The target is a cupin type-2 domain-containing protein from Actinomycetes.

Target sequence: MTESVVRVTLLEQSLPDTAVGTVQVRRITLQPDVAGGPHHHNGPVFGSIESGSVFFQVDGGSPTILRAGDVFYEPADTLIDRFDATSEGVTFLGYFLVGPDQAPELTPGPPVVELLPHTEGP

Starting antibody Fv, numbered sequentially along each chain: VH: QVQLVQSGAEVKKPGASVKVSCKASGYTFTKFFMHWVRQAPGQGLEWMGRIDPKNGNTKYAPRLQDRVTMTRDTSTSTVYMELSSLRSEDTAVYYCARLESSKPNDYWGQGTTVTVSS VL: DVVMTQSPLSLPVTLGQPASISCKSSQSLENEMGQSYLHWFQQRPGQSPRRLIYKVSKRDSGVPDRFSGSGSGTDFTLKISRVEAEDVGVYYCMQATYGTWTFGQGTRLEIK

All structures and binding outcomes here are computed predictions, and none has been measured.

## Variant 1

Let's talk about heavy-chain K31Y/F32L, which leaves predicted binding about the same. In CDR-H1, K31 grazes target P110 and P111, while F32 rests on target V112. Both replacements lean on target V113 instead, apparently an even trade. The starting design remains the parent sequence.

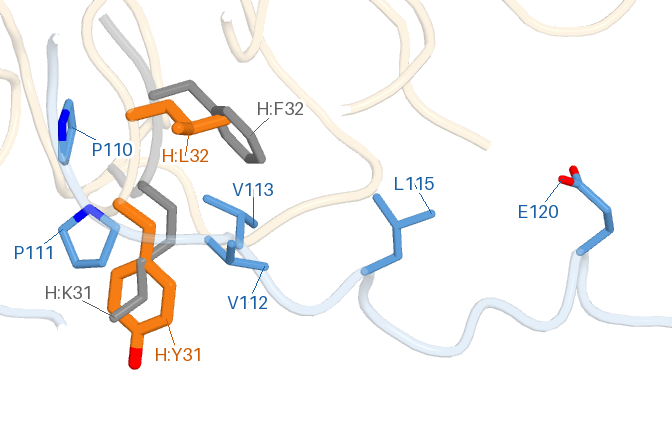
Heavy-chain K31Y/F32L near target P110, P111, V112 and V113, with old side chains gray, new ones orange and target residues blue. Each close-up shows one of several predicted models, with close polar atoms joined by dashes; only those that persist from model to model count as bonds in the text.

## Variant 2

Heavy-chain K54V with light-chain Y98Q leaves the predicted hold on the target looser. Valine cannot keep the lysine's salt bridge to target D59. Light-chain Q98 settles against target G36 and L106, and hydrogen bonds appear elsewhere, so the lost charge pair is the likelier cost. Neither mutation is kept.

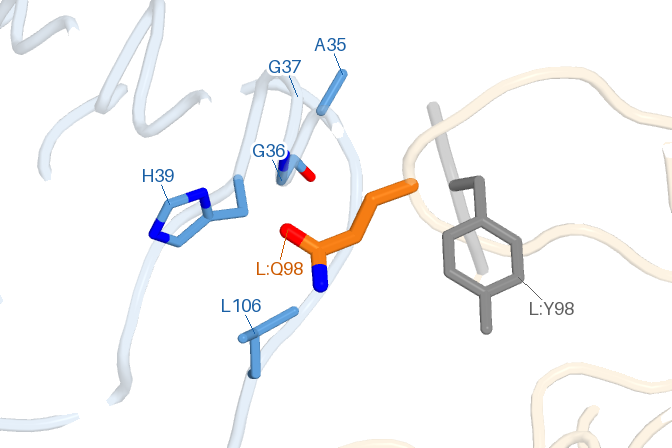
Light-chain Y98Q with target A35, G36 and L106.

## Variant 3

Heavy-chain N55H with light-chain Q35Y is predicted to weaken binding greatly. The histidine gains a hydrogen bond to the backbone of target D59. In CDR-L1, however, Q35 lies against target E105 and L106 and hydrogen-bonds to the L106 backbone, whereas tyrosine keeps only the E105 contact. That loss may outweigh the gain, and the pair is dropped.

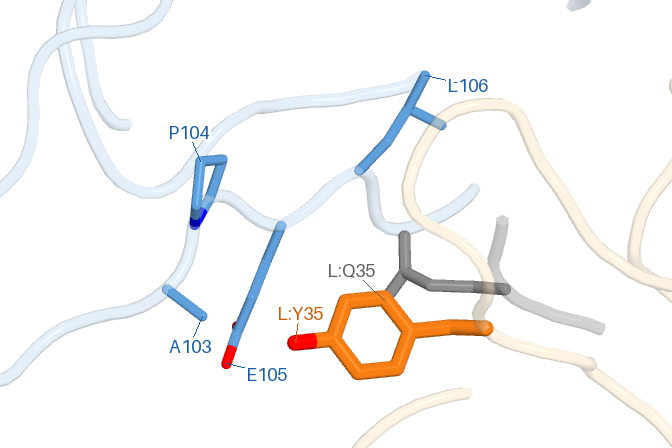
Light-chain Q35Y beside target A103 through L106.

## Variant 4

Here is the call for heavy-chain D52S/N57G: predicted binding is down. D52 sits near another acid, target D81, which N57 also brushes. Removing that repulsion sounds helpful, but neither smaller residue holds a lasting contact. The contacts don't readily explain the loss, and the parent sequence stays.

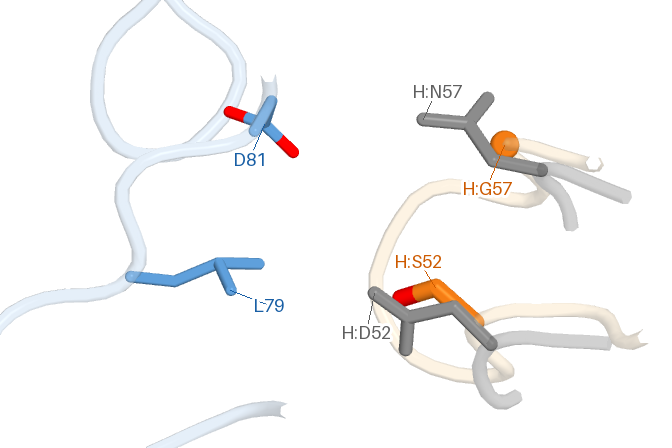
Heavy-chain D52S/N57G with target L79 and D81.

## Variant 5

When it comes to light-chain Q35N/Y98H, modelled binding gets far worse, and the variant is dropped. It cannot be placed reliably on the target, so its contacts are unknown. Y98 only skims target A35 and G36 in the parent sequence, while Q35 bonds to the target L106 backbone. Asparagine, one carbon shorter, might not reach.

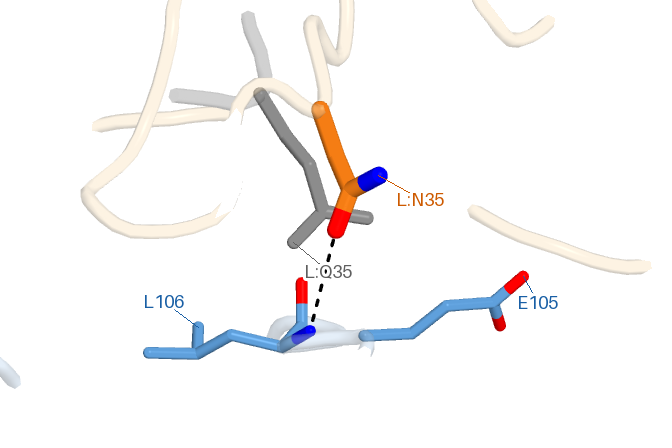
Light-chain Q35N with target E105 and L106.

## Variant 6

For light-chain E32W/Y98H, the predicted result is rough parity with the parent sequence, which stays. Tryptophan keeps the glutamate's contacts with target I28 and L30 and adds G36 and L106, while histidine finds no stable partner. Since Y98H is tolerated here, Q35N becomes the stronger suspect in variant 5.

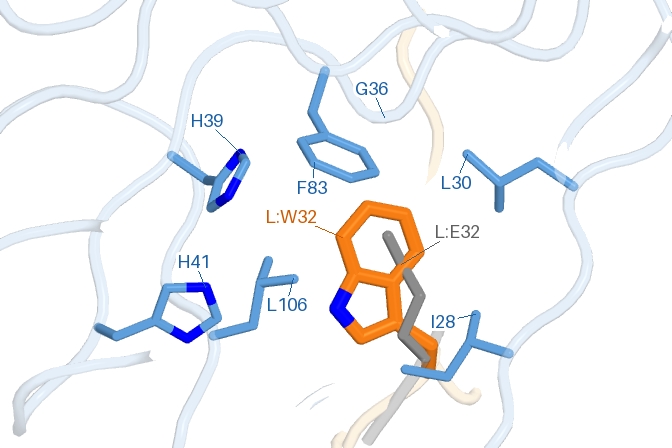
Light-chain E32W among target I28, L30, G36 and L106.

## Variant 7

Let's talk about light-chain E32R/M33L, which helps predicted binding. Arginine lies against target I28, F83 and L106, hydrogen-bonds to target H39, and bonds through its backbone to target R26. Its long hydrocarbon stem and polar tip seem to suit this greasy patch with a histidine alongside.

Leucine keeps the methionine's contacts with target F96 and P104 through L106, and adds R26. Elsewhere, light-chain K55 gains a salt bridge to target E105, and heavy-chain S102 a hydrogen bond to target T107. The credit cannot be split, and both mutations enter the parent sequence.

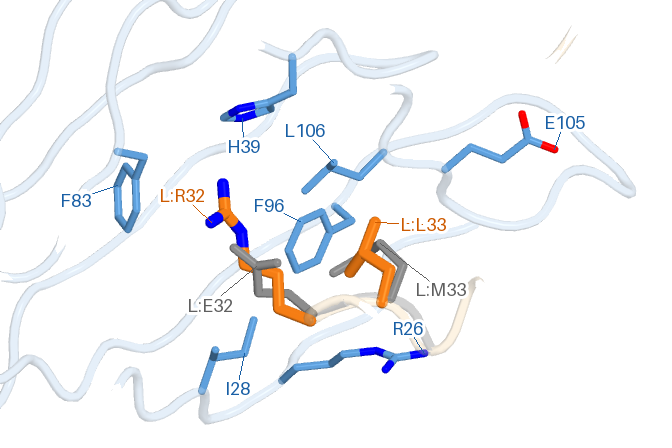
Light-chain E32R/M33L with target R26, I28, H39, F83, F96 and L106.

## Variant 8

Light-chain R32K/Y37N leaves the predicted hold about as it was and is not kept. Lysine reproduces the arginine's packing and its bond to target H39. Asparagine still touches target P108 but loses the tyrosine's hydrogen bonds to L106 and T107, and light-chain N31 and heavy-chain S102 lose theirs too. New contacts, including heavy-chain R50 against target P38, may compensate.

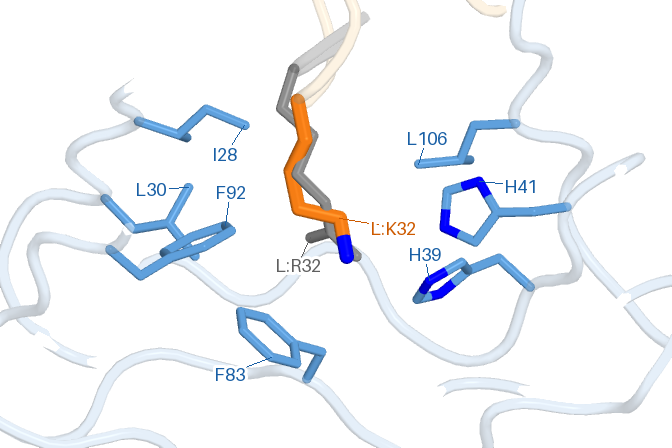
Light-chain R32K with target I28, H39, F83 and L106.

## Variant 9

Heavy-chain F32L/S101H is predicted to strengthen binding, and both mutations carry forward. The partners are unchanged: position 32 meets target V112, and position 101, in CDR-H3, meets target P108. A histidine ring could cover that proline better than serine does, but the contacts alone don't explain the gain.

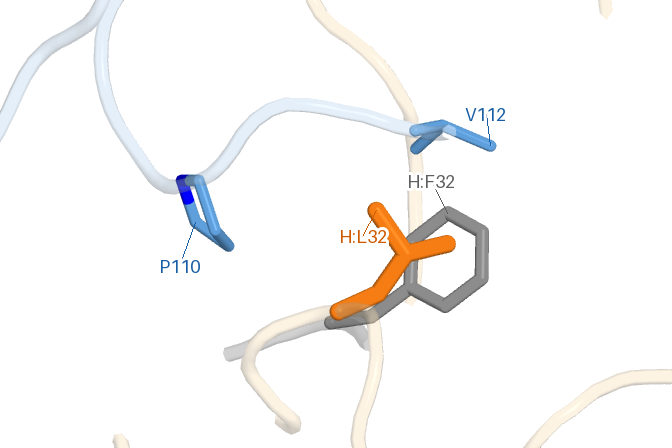
Heavy-chain F32L with target P110 and V112.

## Variant 10

The call for heavy-chain H101M with light-chain T97Y is that predicted binding is sharply down. No dependable bound arrangement emerges, and the pair is discarded. In the parent sequence, H101 rests on target P108, while T97 lightly touches target G36 and P108. Losing one ring or adding another could spoil the fit around this proline.

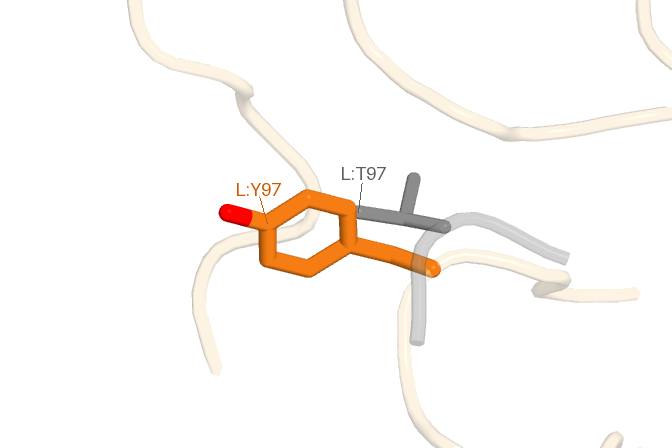
Light-chain T97Y overlaid on the parent sequence's pose, with no target residue near enough to draw.

## Variant 11

With heavy-chain R50L and light-chain L33Q, modelled binding stays about where it was, so neither is adopted. R50L gives up only a glancing contact with target P38. Glutamine retains packing against target F96, P104 and L106 and hydrogen-bonds to target Q24 and R26, suggesting that this site also accepts a neutral polar side chain.

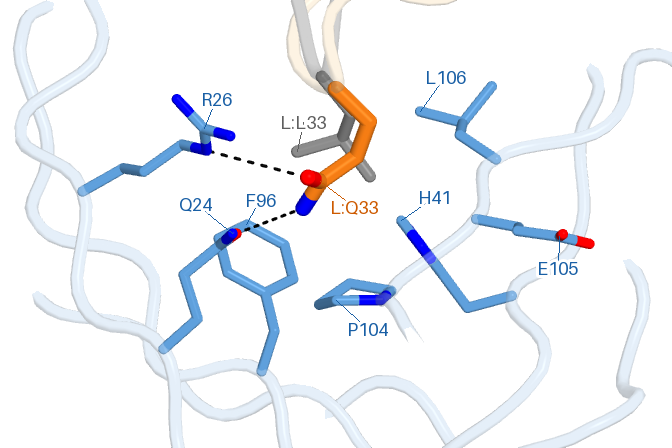
Light-chain L33Q with target Q24, R26, F96, P104 and L106.

## Variant 12

For heavy-chain K54R with light-chain Q35K, the predicted result is a loss relative to the parent sequence, which stays. Arginine preserves the salt bridge to target D59. The new lysine touches target E105 but lacks the glutamine's bond to the L106 backbone, which again points toward light-chain position 35.

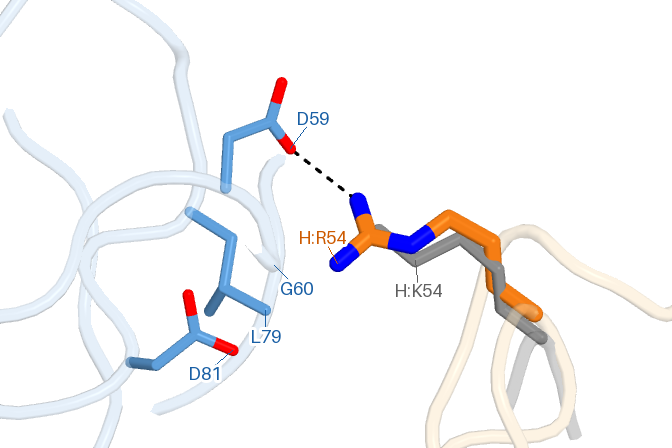
Heavy-chain K54R with target D59, G60, L79 and D81.

## Variant 13

Let's talk about heavy-chain L32F with light-chain G99D, a pair that improves predicted binding and joins the parent sequence. The restored phenylalanine meets target V112, as leucine does. In CDR-L3, glycine hardly reaches target G36, whereas aspartate sits against G37, and heavy-chain R50 now packs against target P38. The added contacts make G99D the likelier contributor, though it is not tested alone.

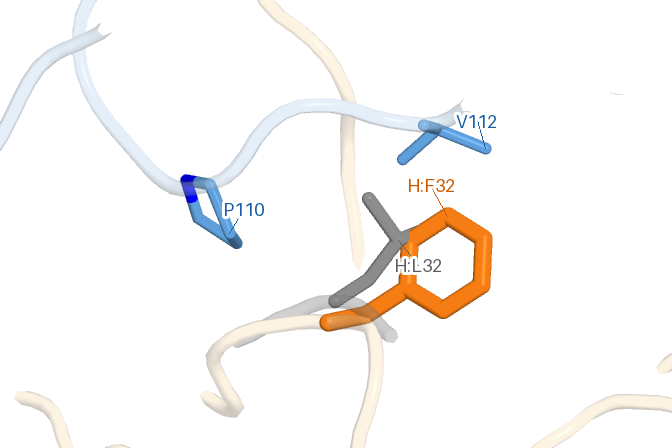
Heavy-chain L32F with target P110 and V112.

## Variant 14

Light-chain R32L/L33R leaves the predicted hold far looser, with no trustworthy placement on the target, and is rejected. Leucine cannot supply the arginine's hydrogen bond to target H39, and arginine at 33 would bring positive charge beside target R26, where leucine packs. Either could contribute.

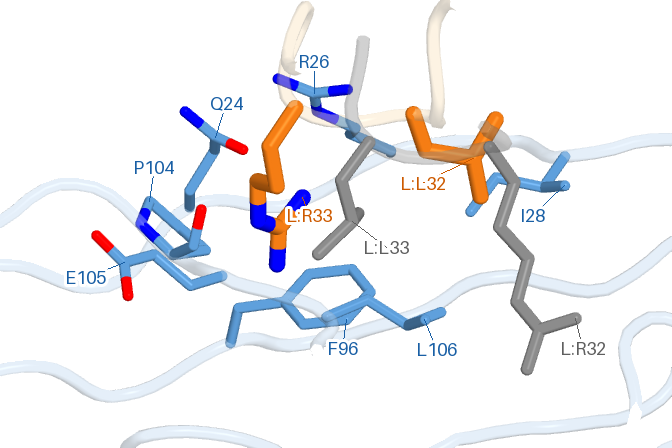
Light-chain R32L/L33R overlaid on the parent sequence's pose, with target R26, I28, F96 and L106.

## Variant 15

Light-chain Q35Y/A96W is predicted to weaken binding severely and is dropped. Tyrosine bonds to the backbone of target P104 but again loses the glutamine's grip on L106. Tryptophan presses on target P108, which alanine only grazes, while heavy-chain F33 loses target G109 and heavy-chain S102 loses its bond to target T107. The added bulk may displace this stretch of the target.

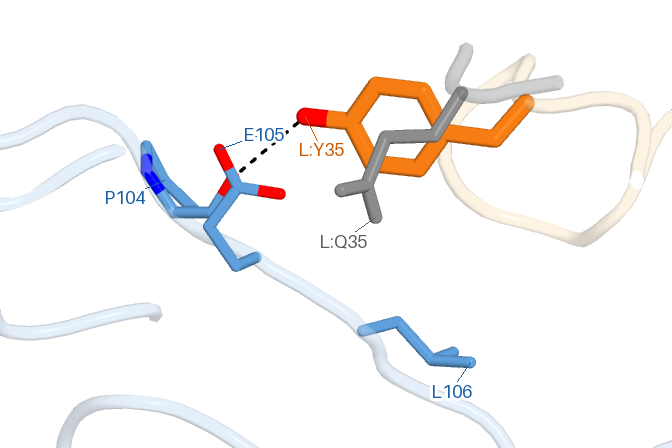
Light-chain Q35Y with target P104, E105 and L106.

## Variant 16

Here is the call for heavy-chain K31I with light-chain D99L: predicted binding is far down, and the parent sequence stays. Isoleucine, like lysine, only skims the area around target P110. Leucine contacts target P38 rather than G37, and heavy-chain R50 loses its own P38 contact. This may undo the gain of variant 13, though it hardly explains so large a drop.

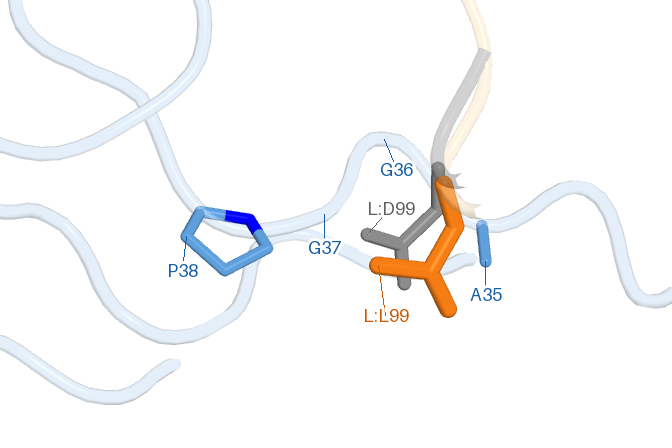
Light-chain D99L with target A35 through P38.

## The best design and what the predictions favor

Variant 13 is the best overall, with far better predicted binding than the start and a confidently modelled interface. It carries heavy-chain S101H and light-chain E32R/M33L/G99D.

Final sequence: VH: QVQLVQSGAEVKKPGASVKVSCKASGYTFTKFFMHWVRQAPGQGLEWMGRIDPKNGNTKYAPRLQDRVTMTRDTSTSTVYMELSSLRSEDTAVYYCARLEHSKPNDYWGQGTTVTVSS VL: DVVMTQSPLSLPVTLGQPASISCKSSQSLENRLGQSYLHWFQQRPGQSPRRLIYKVSKRDSGVPDRFSGSGSGTDFTLKISRVEAEDVGVYYCMQATYDTWTFGQGTRLEIK

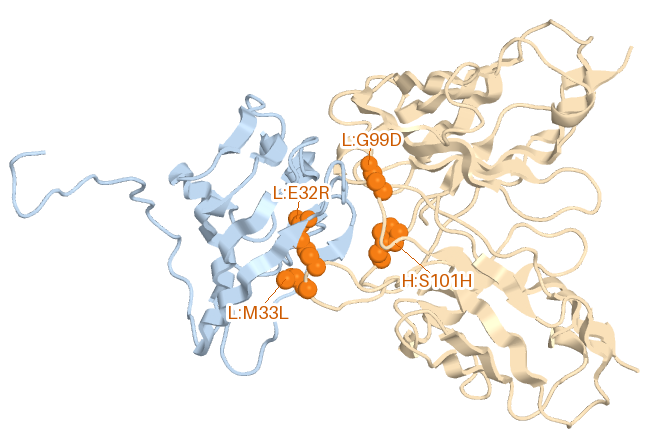
The whole final complex, with the target pale blue, the binder pale orange and side chains that differ from the start as orange spheres.

Mutations come in pairs throughout, so preferences at single positions are inferences. The predictions favor an interface built on CDR-L1. Light-chain 32 suits arginine or lysine, long enough to cross target I28, F83 and L106 and bond to H39. Light-chain 33 suits an uncharged residue such as leucine or glutamine beside target R26 and F96. Light-chain 35 is best left as glutamine, bonded to the target L106 backbone, since every variant replacing it fares worse.

Around that core, the predictions favor a positive heavy-chain 54 opposite target D59, histidine at heavy-chain 101 against target P108, and aspartate at light-chain 99 against target G37. Heavy-chain F33, never mutated, covers target P38, G109 and P110, while heavy-chain 32 accepts phenylalanine or leucine.

They argue against swapping light-chain R32 and L33, placing large aromatics at light-chain 96 or 97, or putting leucine at light-chain 99. They also disfavor trimming heavy-chain D52 and N57 together, even though that removes an apparent charge clash.